Biochemist: The target is a reverse transcriptase zinc-binding domain-containing protein from Brachypodium distachyon.

Target sequence: MMNRRHCNRSDNSSCKLCLLNVLEDCDHLFFTCPFSVSCWGSLDIYWDMSMDIRDRVRAAKASFSGPSFIMIFLCAAWHIWKQRNSFIFDRSPPSLSSWFAGFKQELFLLSHRIKENHRSILLAWL

Starting nanobody, numbered sequentially along the chain: DVQLQESGGGLVQAGGSLRLSCAASGSTSDIIIMGWWRQAPGKEREFVARIFVDGPPQLADSVKGRFTISIDSAENTLALQMNRLKPEDTAVYYCFAYGRGKYWGQGTQVTVSS

This is the structural model for those sequences.
Amino acid sequence: MMNRRHCNRSDNSSCKLCLLNVLEDCDHLFFTCPFSVSCWGSLDIYWDMSMDIRDRVRAAKASFSGPSFIMIFLCAAWHIWKQRNSFIFDRSPPSLSSWFAGFKQELFLLSHRIKENHRSILLAWL
Amino acid sequence: DVQLQESGGGLVQAGGSLRLSCAASGSTSDIIIMGWWRQAPGKEREFVARIFVDGPPQLADSVKGRFTISIDSAENTLALQMNRLKPEDTAVYYCFAYGRGKYWGQGTQVTVSS
């Protein structure tokens, strides 16, 4: 029986899928899984896994040269989760190209909800 | 840990080509991303190209169409084919690998003369 609100680590049927709880409960899925590492690396984001999740995200934000880190992080993580669910429920293998296309499309749509000067910088980075 | 060894640097005339190689040894099974960065004198290190275990490679805009990145997984060797070289490509080129940590090579000098 799958836990419908959470990411699932290989031996754990329980996963709490929320912004902060997902990061704490799903270290492998979001930070160390080879697929996820490739997703983050394509955005030039590399995690320091010696830190706890909160410090790790803060450190990555501080090192990130692009704009709107939190929006980018949440959008990228959301699309990692969607790839995981497609694999589990639809047997579609994860795809970096598919993840990136979905990430870009959604980030573009989200950009319409921020001020134009920030949107211009975000889209130029994209 | 992972050790990275670059080779193939040297002096070449503008318009020429070079092929850089990077051999990875040690605990290489956990490597997910490999790539090349470069640093010109007085400048910050900049991204050139990276390749993933699964997925298309990425190249910096300044080298697209001129550089090609590839990996020979049987030999654990990363390659950077650099064509139509320009004086602006002059730099120390560093091999990079990422998995459980970040790993850098010691660099190889590429000099493009006019």
């Amino acid at each position: 029986m799958m836990n419908r609100r959470h990411c699932n680590r290989s031996d754990n049927s329980s996963c709490k899928l929320c912004l902060l709880n997902v990061l704490e409960d799903c270290d492998h899925l979001f930070f160390t899984c080879p697929f996820s590492v490739s997703c983050w690396g394509s955005l030039d984001i590399y995690w320091d896994m010696s830190m706890d999740i909160r410090d790790r995200v803060r450190a990555a934000k501080a090192s990130f040269s692009g704009p709107s880190f939190i929006m980018i992080f949440l959008c990228a993580a959301w699309h990692i989760w969607k790839q995981r669910n497609s694999f589990i429920f639809d047997r579609s293998p994860p795809s970096l190209s598919s993840w990136f296309a979905g990430f870009k499309q959604e980030l573009f749509l989200l950009s319409h909800r921020i001020k134009e000067n920030h949107r211009s910088i975000l889209l130029a980075w994209l | 840990d992972v050790q990275l060894q670059e080779s193939g640097g040297g002096l070449v005339q503008a318009g020429g080509s070079l092929r850089l190689s990077c051999a990875a040894s040690g605990s290489t099974s956990d490597i997910i991303i490999m790539g090349w960065w470069r640093q010109a004198p007085g400048k910050e290190r900049e991204f050139v190209a990276r390749i993933f275990v699964d997925g298309p490679p990425q190249l910096a805009d300044s080298v697209k169409g001129r550089f090609t990145i590839s990996i020979d997984s049987a030999e654990n060797t990363l390659a950077l084919q650099m064509n139509r070289l320009k004086p602006e490509d002059t730099a120390v080129y560093y091999c990079f690998a990422y998995g459980r940590g970040k790993y850098w090579g010691q660099g190889t000098q590429v000099t493009v003369s006019s």

Structural biologist: All structures and outcomes here come from a prediction model, so real binding may differ.

Biochemist: What does R50Q/F52S do in the nanobody's CDR2?

Structural biologist: It scores far below the starting design, our incumbent, and has no reliable binding pose. In the incumbent, binder R50 forms a salt bridge with target D44 and a hydrogen bond to the G41 backbone, while binder F52 lies against target S38, G41, S42 and L96. Glutamine lacks the charge and serine the broad nonpolar face, so either loss could be responsible.

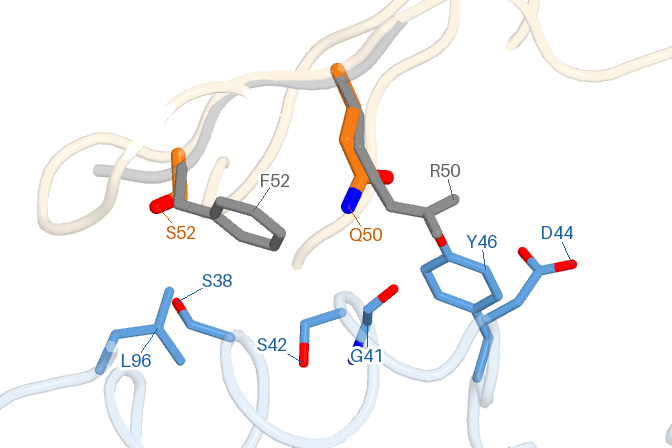
R50Q/F52S overlaid on the incumbent's pose, with old side chains gray, new ones orange, and target residues including G41, D44 and L96 blue. These views use one predicted model apiece and draw its polar contacts as dashes; the discussion ignores those that don't recur across predictions.

Biochemist: And D54N/P56D, further along that loop?

Structural biologist: This also falls far below the incumbent, with no convincing placement on the target. Binder D54 only grazes target L96, and binder P56 only grazes target S97. Such light contacts don't explain the result, though replacing a rigid proline might change the loop's shape.

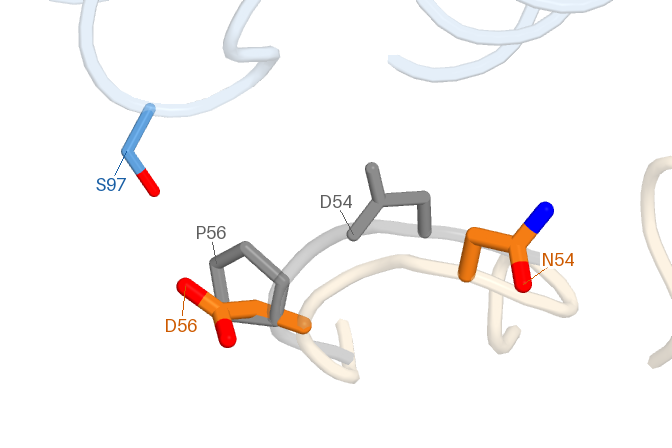
D54N/P56D overlaid on the incumbent's pose, beside target S97.

Biochemist: How does I32L fare in CDR1?

Structural biologist: It scores about level with the incumbent and is not kept. Leucine covers the same nonpolar target residues as isoleucine, P34 and V37. Elsewhere, binder I33 reaches target Y46, the binder's D54 backbone and Q58 gain hydrogen bonds to target S38 and S42 respectively, and binder F52 loses touch with S42. The rearrangement brings no clear advantage.

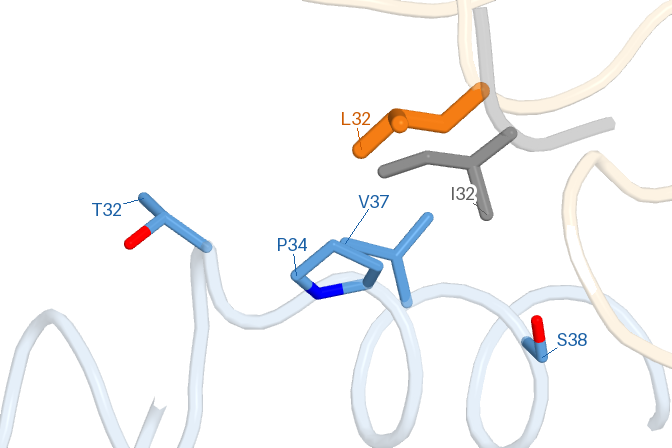
I32L among target T32, P34, V37 and S38.

Biochemist: What about reversing a CDR2 charge with D54R?

Structural biologist: The variant lands far below the incumbent, and the model cannot place it reliably. The aspartate sits at the rim, just brushing target L96, so there is little contact to lose. Arginine's length or positive charge may be unwelcome there, but the contacts don't say.

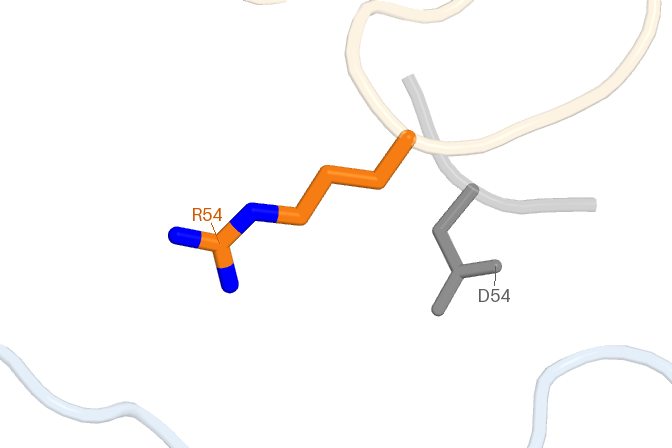
D54R, with no target residue close enough to be drawn.

Biochemist: Suppose R50Q is paired with a CDR3 mutation, as R50Q/F96L?

Structural biologist: That pair scores far below the incumbent, without a dependable pose. It removes the charge facing target D44 along with the binder's F96 ring, which rests against target Y46. Leucine is still hydrophobic but offers no flat aromatic surface. The two effects cannot be separated here.

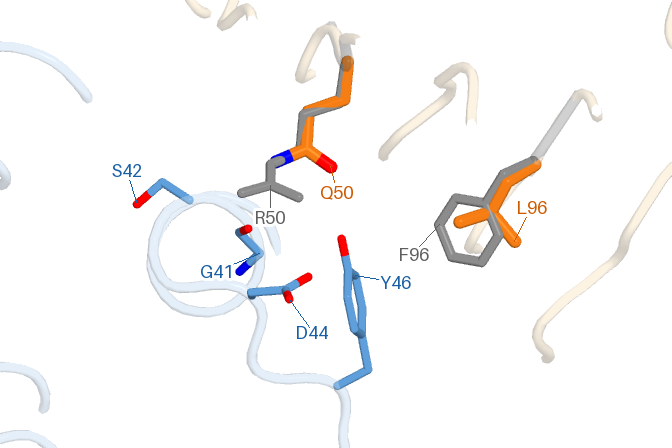
R50Q/F96L overlaid on the incumbent's pose, near target G41, S42, D44 and Y46.

Biochemist: How does a ring do in CDR1, with I32F?

Structural biologist: It scores below the incumbent. Phenylalanine still meets target P34 and V37, and binder R50 even gains a hydrogen bond to target Y46, so no lost contact accounts for the drop. Perhaps this small patch suits a branched aliphatic side chain better than a bulky ring.

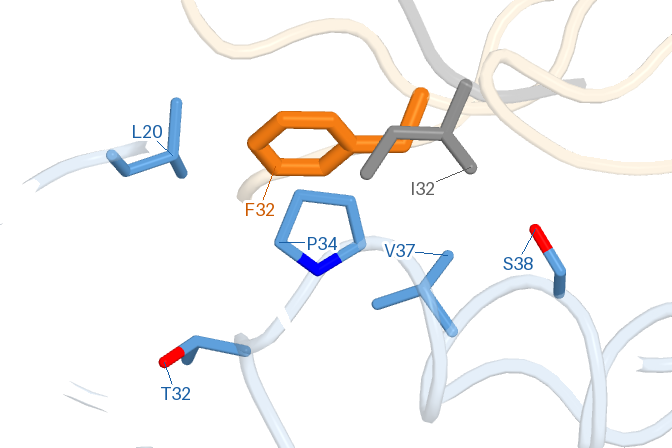
I32F with target L20, T32, P34, V37 and S38.

Biochemist: And F52L by itself?

Structural biologist: Far below the incumbent is where it ends up, with its docking uncertain. The binder's phenylalanine lies over a target helix at S38, G41 and S42 and reaches L96. Glycine has no side chain, leaving room for a ring to settle close to the helix. Leucine probably cannot cover that surface, which suggests that hydrophobicity alone is insufficient.

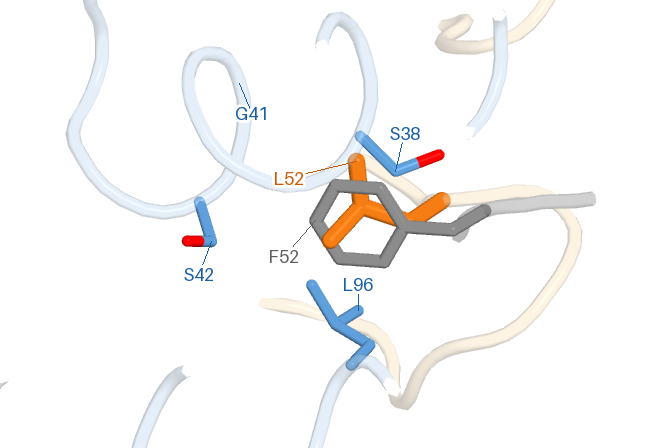
F52L with target S38, G41, S42 and L96.

Biochemist: What happens with R50Y?

Structural biologist: It scores far below the incumbent, and no trustworthy complex emerges. Tyrosine can donate a hydrogen bond, but it cannot replace the salt bridge to target D44 and may not reach the G41 backbone in the same way. This single mutation, consistent with both variants carrying R50Q, suggests the site wants arginine's charge and flexible reach.

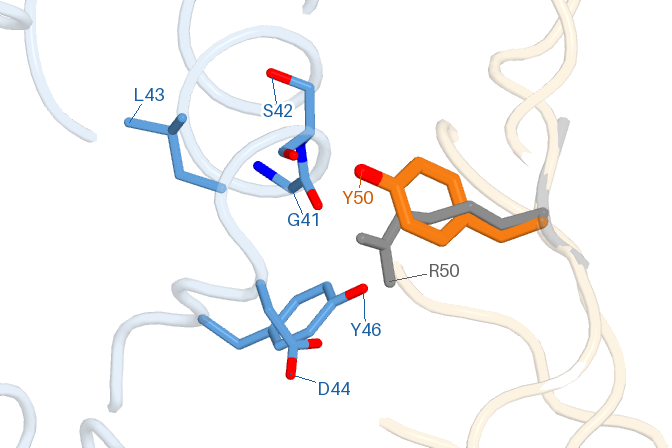
R50Y overlaid on the incumbent's pose, near target G41, S42, D44 and Y46.

Biochemist: What about I33W/F96M, spanning CDR1 and CDR3?

Structural biologist: Together they score far below the incumbent and leave the pose unresolved. Binder I33 sits against target V37, where a much larger tryptophan might crowd the interface. Methionine at binder position 96 meanwhile takes a ring away from target Y46. Either could be the cause.

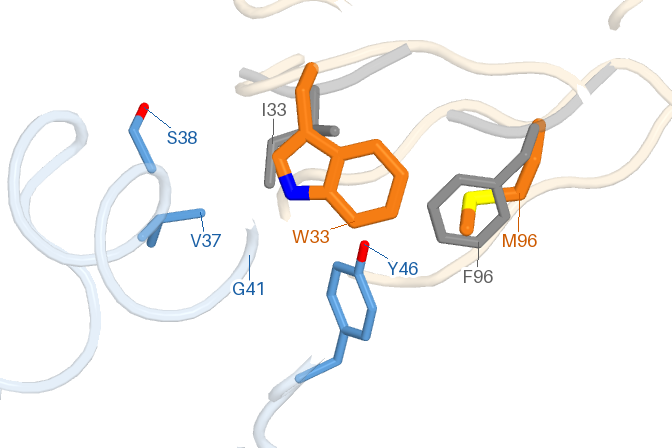
I33W/F96M overlaid on the incumbent's pose, near target V37, S38, G41 and Y46.

Biochemist: How does G101R do in CDR3?

Structural biologist: It scores above the starting design and becomes the incumbent. The glycine has no consistent contact with the target, whereas the arginine lightly touches target W47, and neighboring binder R100 now rests against target M49. The benefit may come from settling CDR3 along this target loop, since the new side chain itself touches so little.

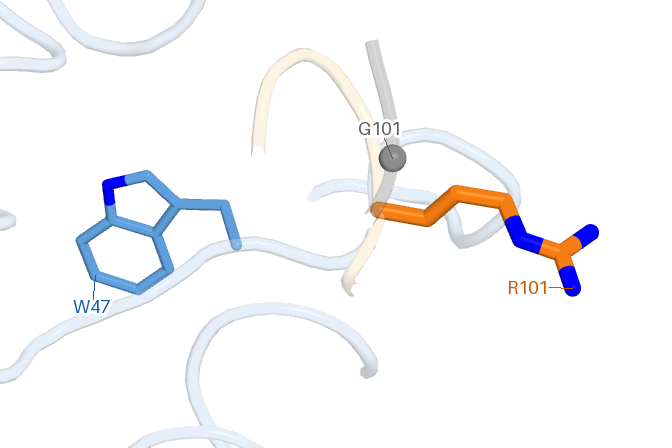
G101R beside target W47.

Biochemist: With R101 in place, what does P56D do alone?

Structural biologist: It drops far below the new incumbent and has no credible pose. The binder's proline only skims target S97, so lost contact is a poor explanation. The result does show that P56D can be damaging without D54N, at least in this sequence.

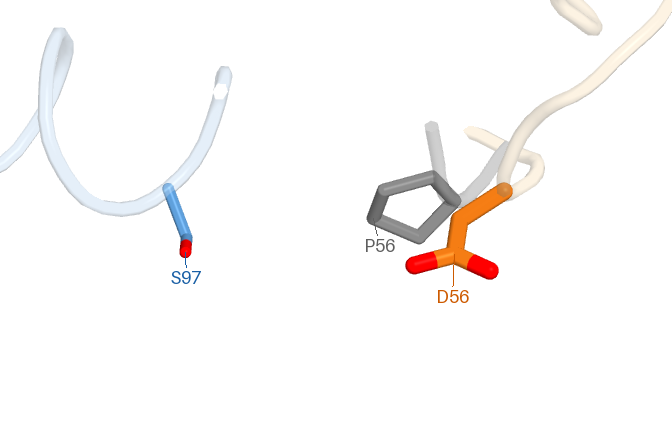
P56D beside target S97.

Biochemist: And I32L on the R101 background?

Structural biologist: Here it scores above the incumbent and is carried forward. Leucine again lies against target P34 and V37, but the pose shifts and the binder's D54 backbone gains a hydrogen bond to target S38. That bond also appears in the earlier, neutral I32L variant, so it is unlikely to be the whole explanation. Leucine's value seems to depend on how the rest of the nanobody sits.

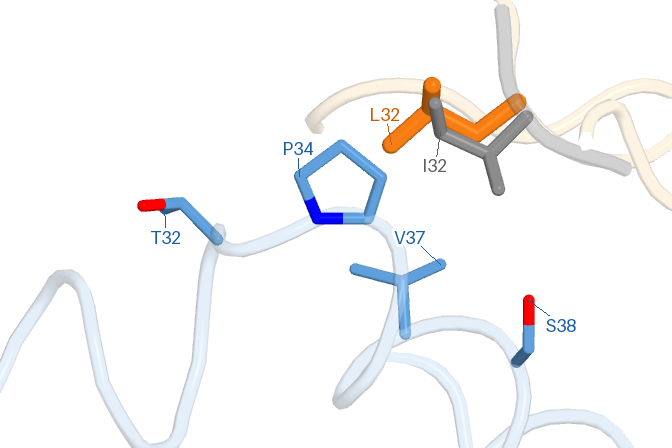
I32L with target T32, P34, V37 and S38.

Biochemist: What does S29G do in CDR1?

Structural biologist: The score is essentially unchanged, and the incumbent stays. Neither serine nor glycine at this binder position makes a lasting contact with the target, which fits the lack of effect.

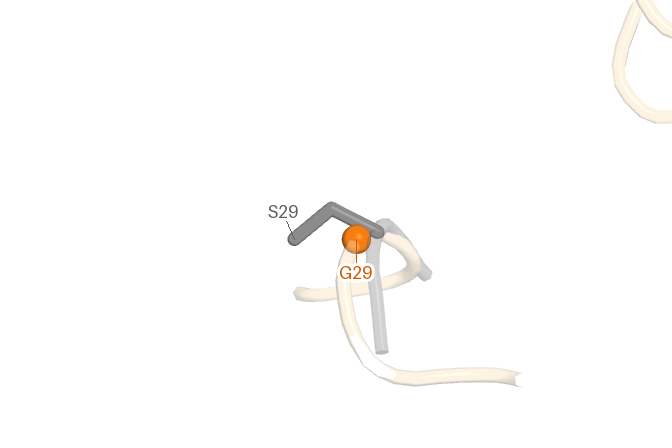
S29G, with no target residue near enough to be shown.

Biochemist: How about D54S in CDR2?

Structural biologist: It scores on a par with the incumbent and is not adopted. Binder position 54 hydrogen-bonds to target S38 through its backbone, which serine does just as aspartate does. The negative charge therefore looks dispensable here. The earlier D54R result may reflect added bulk or positive charge, though the backgrounds differ.

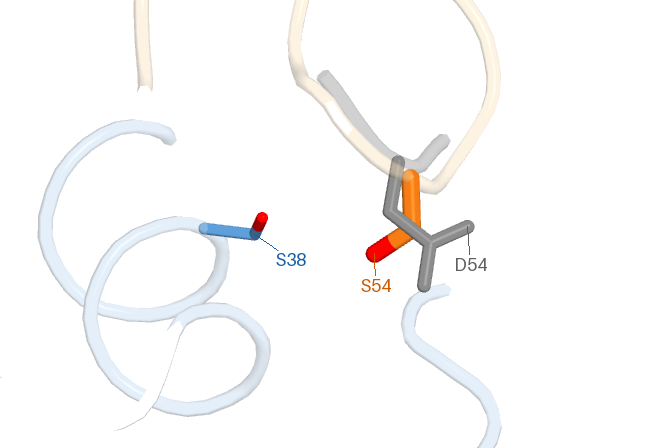
D54S next to target S38.

Biochemist: What comes of P56D/G99A, in CDR2 and CDR3?

Structural biologist: This variant scores above the incumbent and replaces it, with both mutations kept. Binder position 56 gives up a faint touch on target L96, and position 99 makes no stable contact as either glycine or alanine. Elsewhere, binder R101 now lies against target D48, while the D54 backbone bond to target S38 disappears.

Alanine might steady CDR3 by restricting its backbone, but G99A is never tested alone. And although both earlier variants with P56D score far below their incumbents, this one also carries L32, so neither mutation can take the credit.

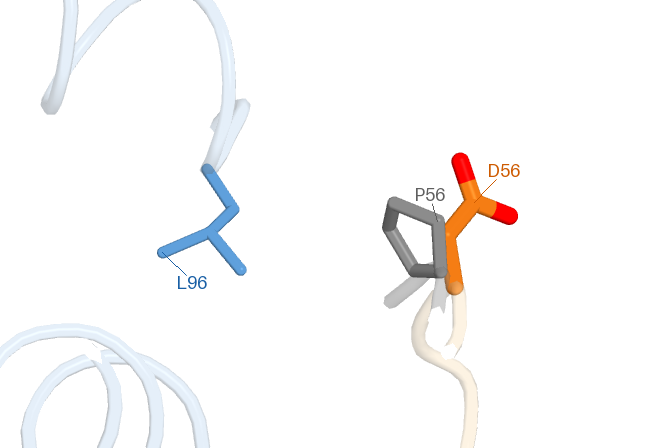
P56D near target L96.

Biochemist: And R100K in CDR3?

Structural biologist: It roughly ties with the incumbent, so arginine stays. Both residues form a backbone-to-backbone hydrogen bond with target M49 and lean against that residue, which plausibly needs only the main chain and a long side chain. The binder's framework residue W37 loses contact with target Y46, at no evident cost.

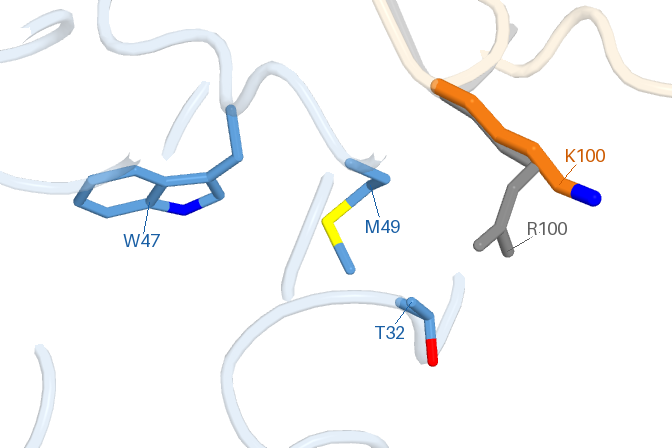
R100K with target T32, W47 and M49.

Biochemist: What does Y98T do in the same loop?

Structural biologist: It scores far below the incumbent, and the model finds no firm docking position. Binder Y98 nestles against target V37, Y46 and W47 and hydrogen-bonds to the W47 backbone. Threonine retains a hydroxyl, but it is probably too short to reach that backbone or fill the space.

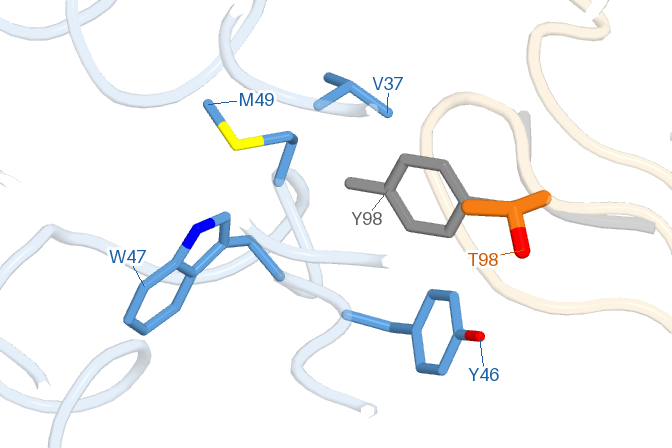
Y98T overlaid on the incumbent's pose, near target V37, Y46, W47 and M49.

Biochemist: And F96L/Y98R?

Structural biologist: The pair comes in far below the incumbent, in a different pose. Binder L96 has no persistent contact where phenylalanine met target Y46. Binder R98 leaves the tyrosine's site, instead forming a salt bridge with target D44, touching S42, and hydrogen-bonding to the backbones of S42 and W125. These polar contacts apparently do not compensate for losing the aromatic arrangement around Y46.

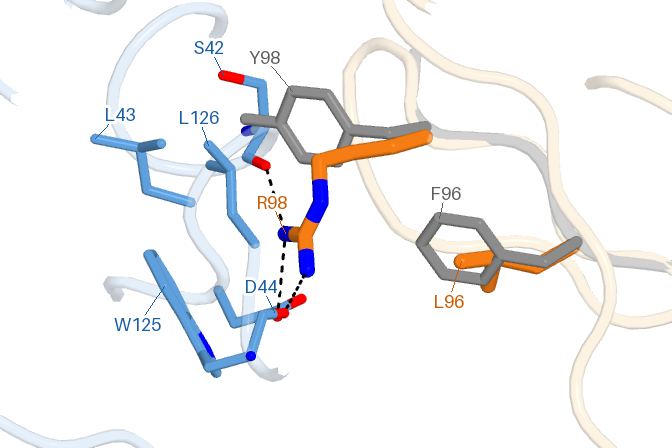
F96L/Y98R with the old binder overlaid on the new pose, near target S42, L43, D44, W125 and L126.

Biochemist: Which design is best overall?

Structural biologist: The one carrying I32L/P56D/G99A/G101R. It scores far above the start, and its interface is predicted with confidence.

Final sequence: DVQLQESGGGLVQAGGSLRLSCAASGSTSDILIMGWWRQAPGKEREFVARIFVDGDPQLADSVKGRFTISIDSAENTLALQMNRLKPEDTAVYYCFAYARRKYWGQGTQVTVSS

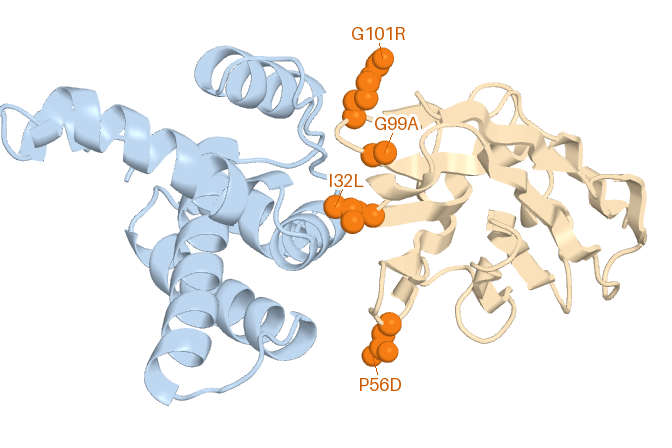
The whole final complex, with the target pale blue, the binder pale orange, and side chains that differ from the start as orange spheres.

Biochemist: So what does this target want from a binder?

Structural biologist: The predictions favor arginine at binder position 50, pairing with target D44 and hydrogen-bonding to G41, S42 and Y46. They favor phenylalanine at 52 over the target helix at G41, and tyrosine at 98 against target V37, Y46 and W47. Binder F96 looks worth keeping beside Y46, though it is only ever changed alongside another residue. Binder W37 and K102 also flank that tyrosine, and Q58 bonds to target S42, but none of those three is mutated.

Around this core, the model prefers aliphatic side chains at binder positions 32 and 33 for the target's P34 and V37 patch, with the clearer evidence at 32. Arginine or lysine serves at 100 against target M49, and arginine beats glycine at 101, near W47 and D48.

The predictions argue against removing the charge at 50, replacing the rings at 52 or 98, and putting phenylalanine at 32 or arginine at 54. Aspartate at 56 is favored only in the company of L32, A99 and R101, so it should not be transplanted alone.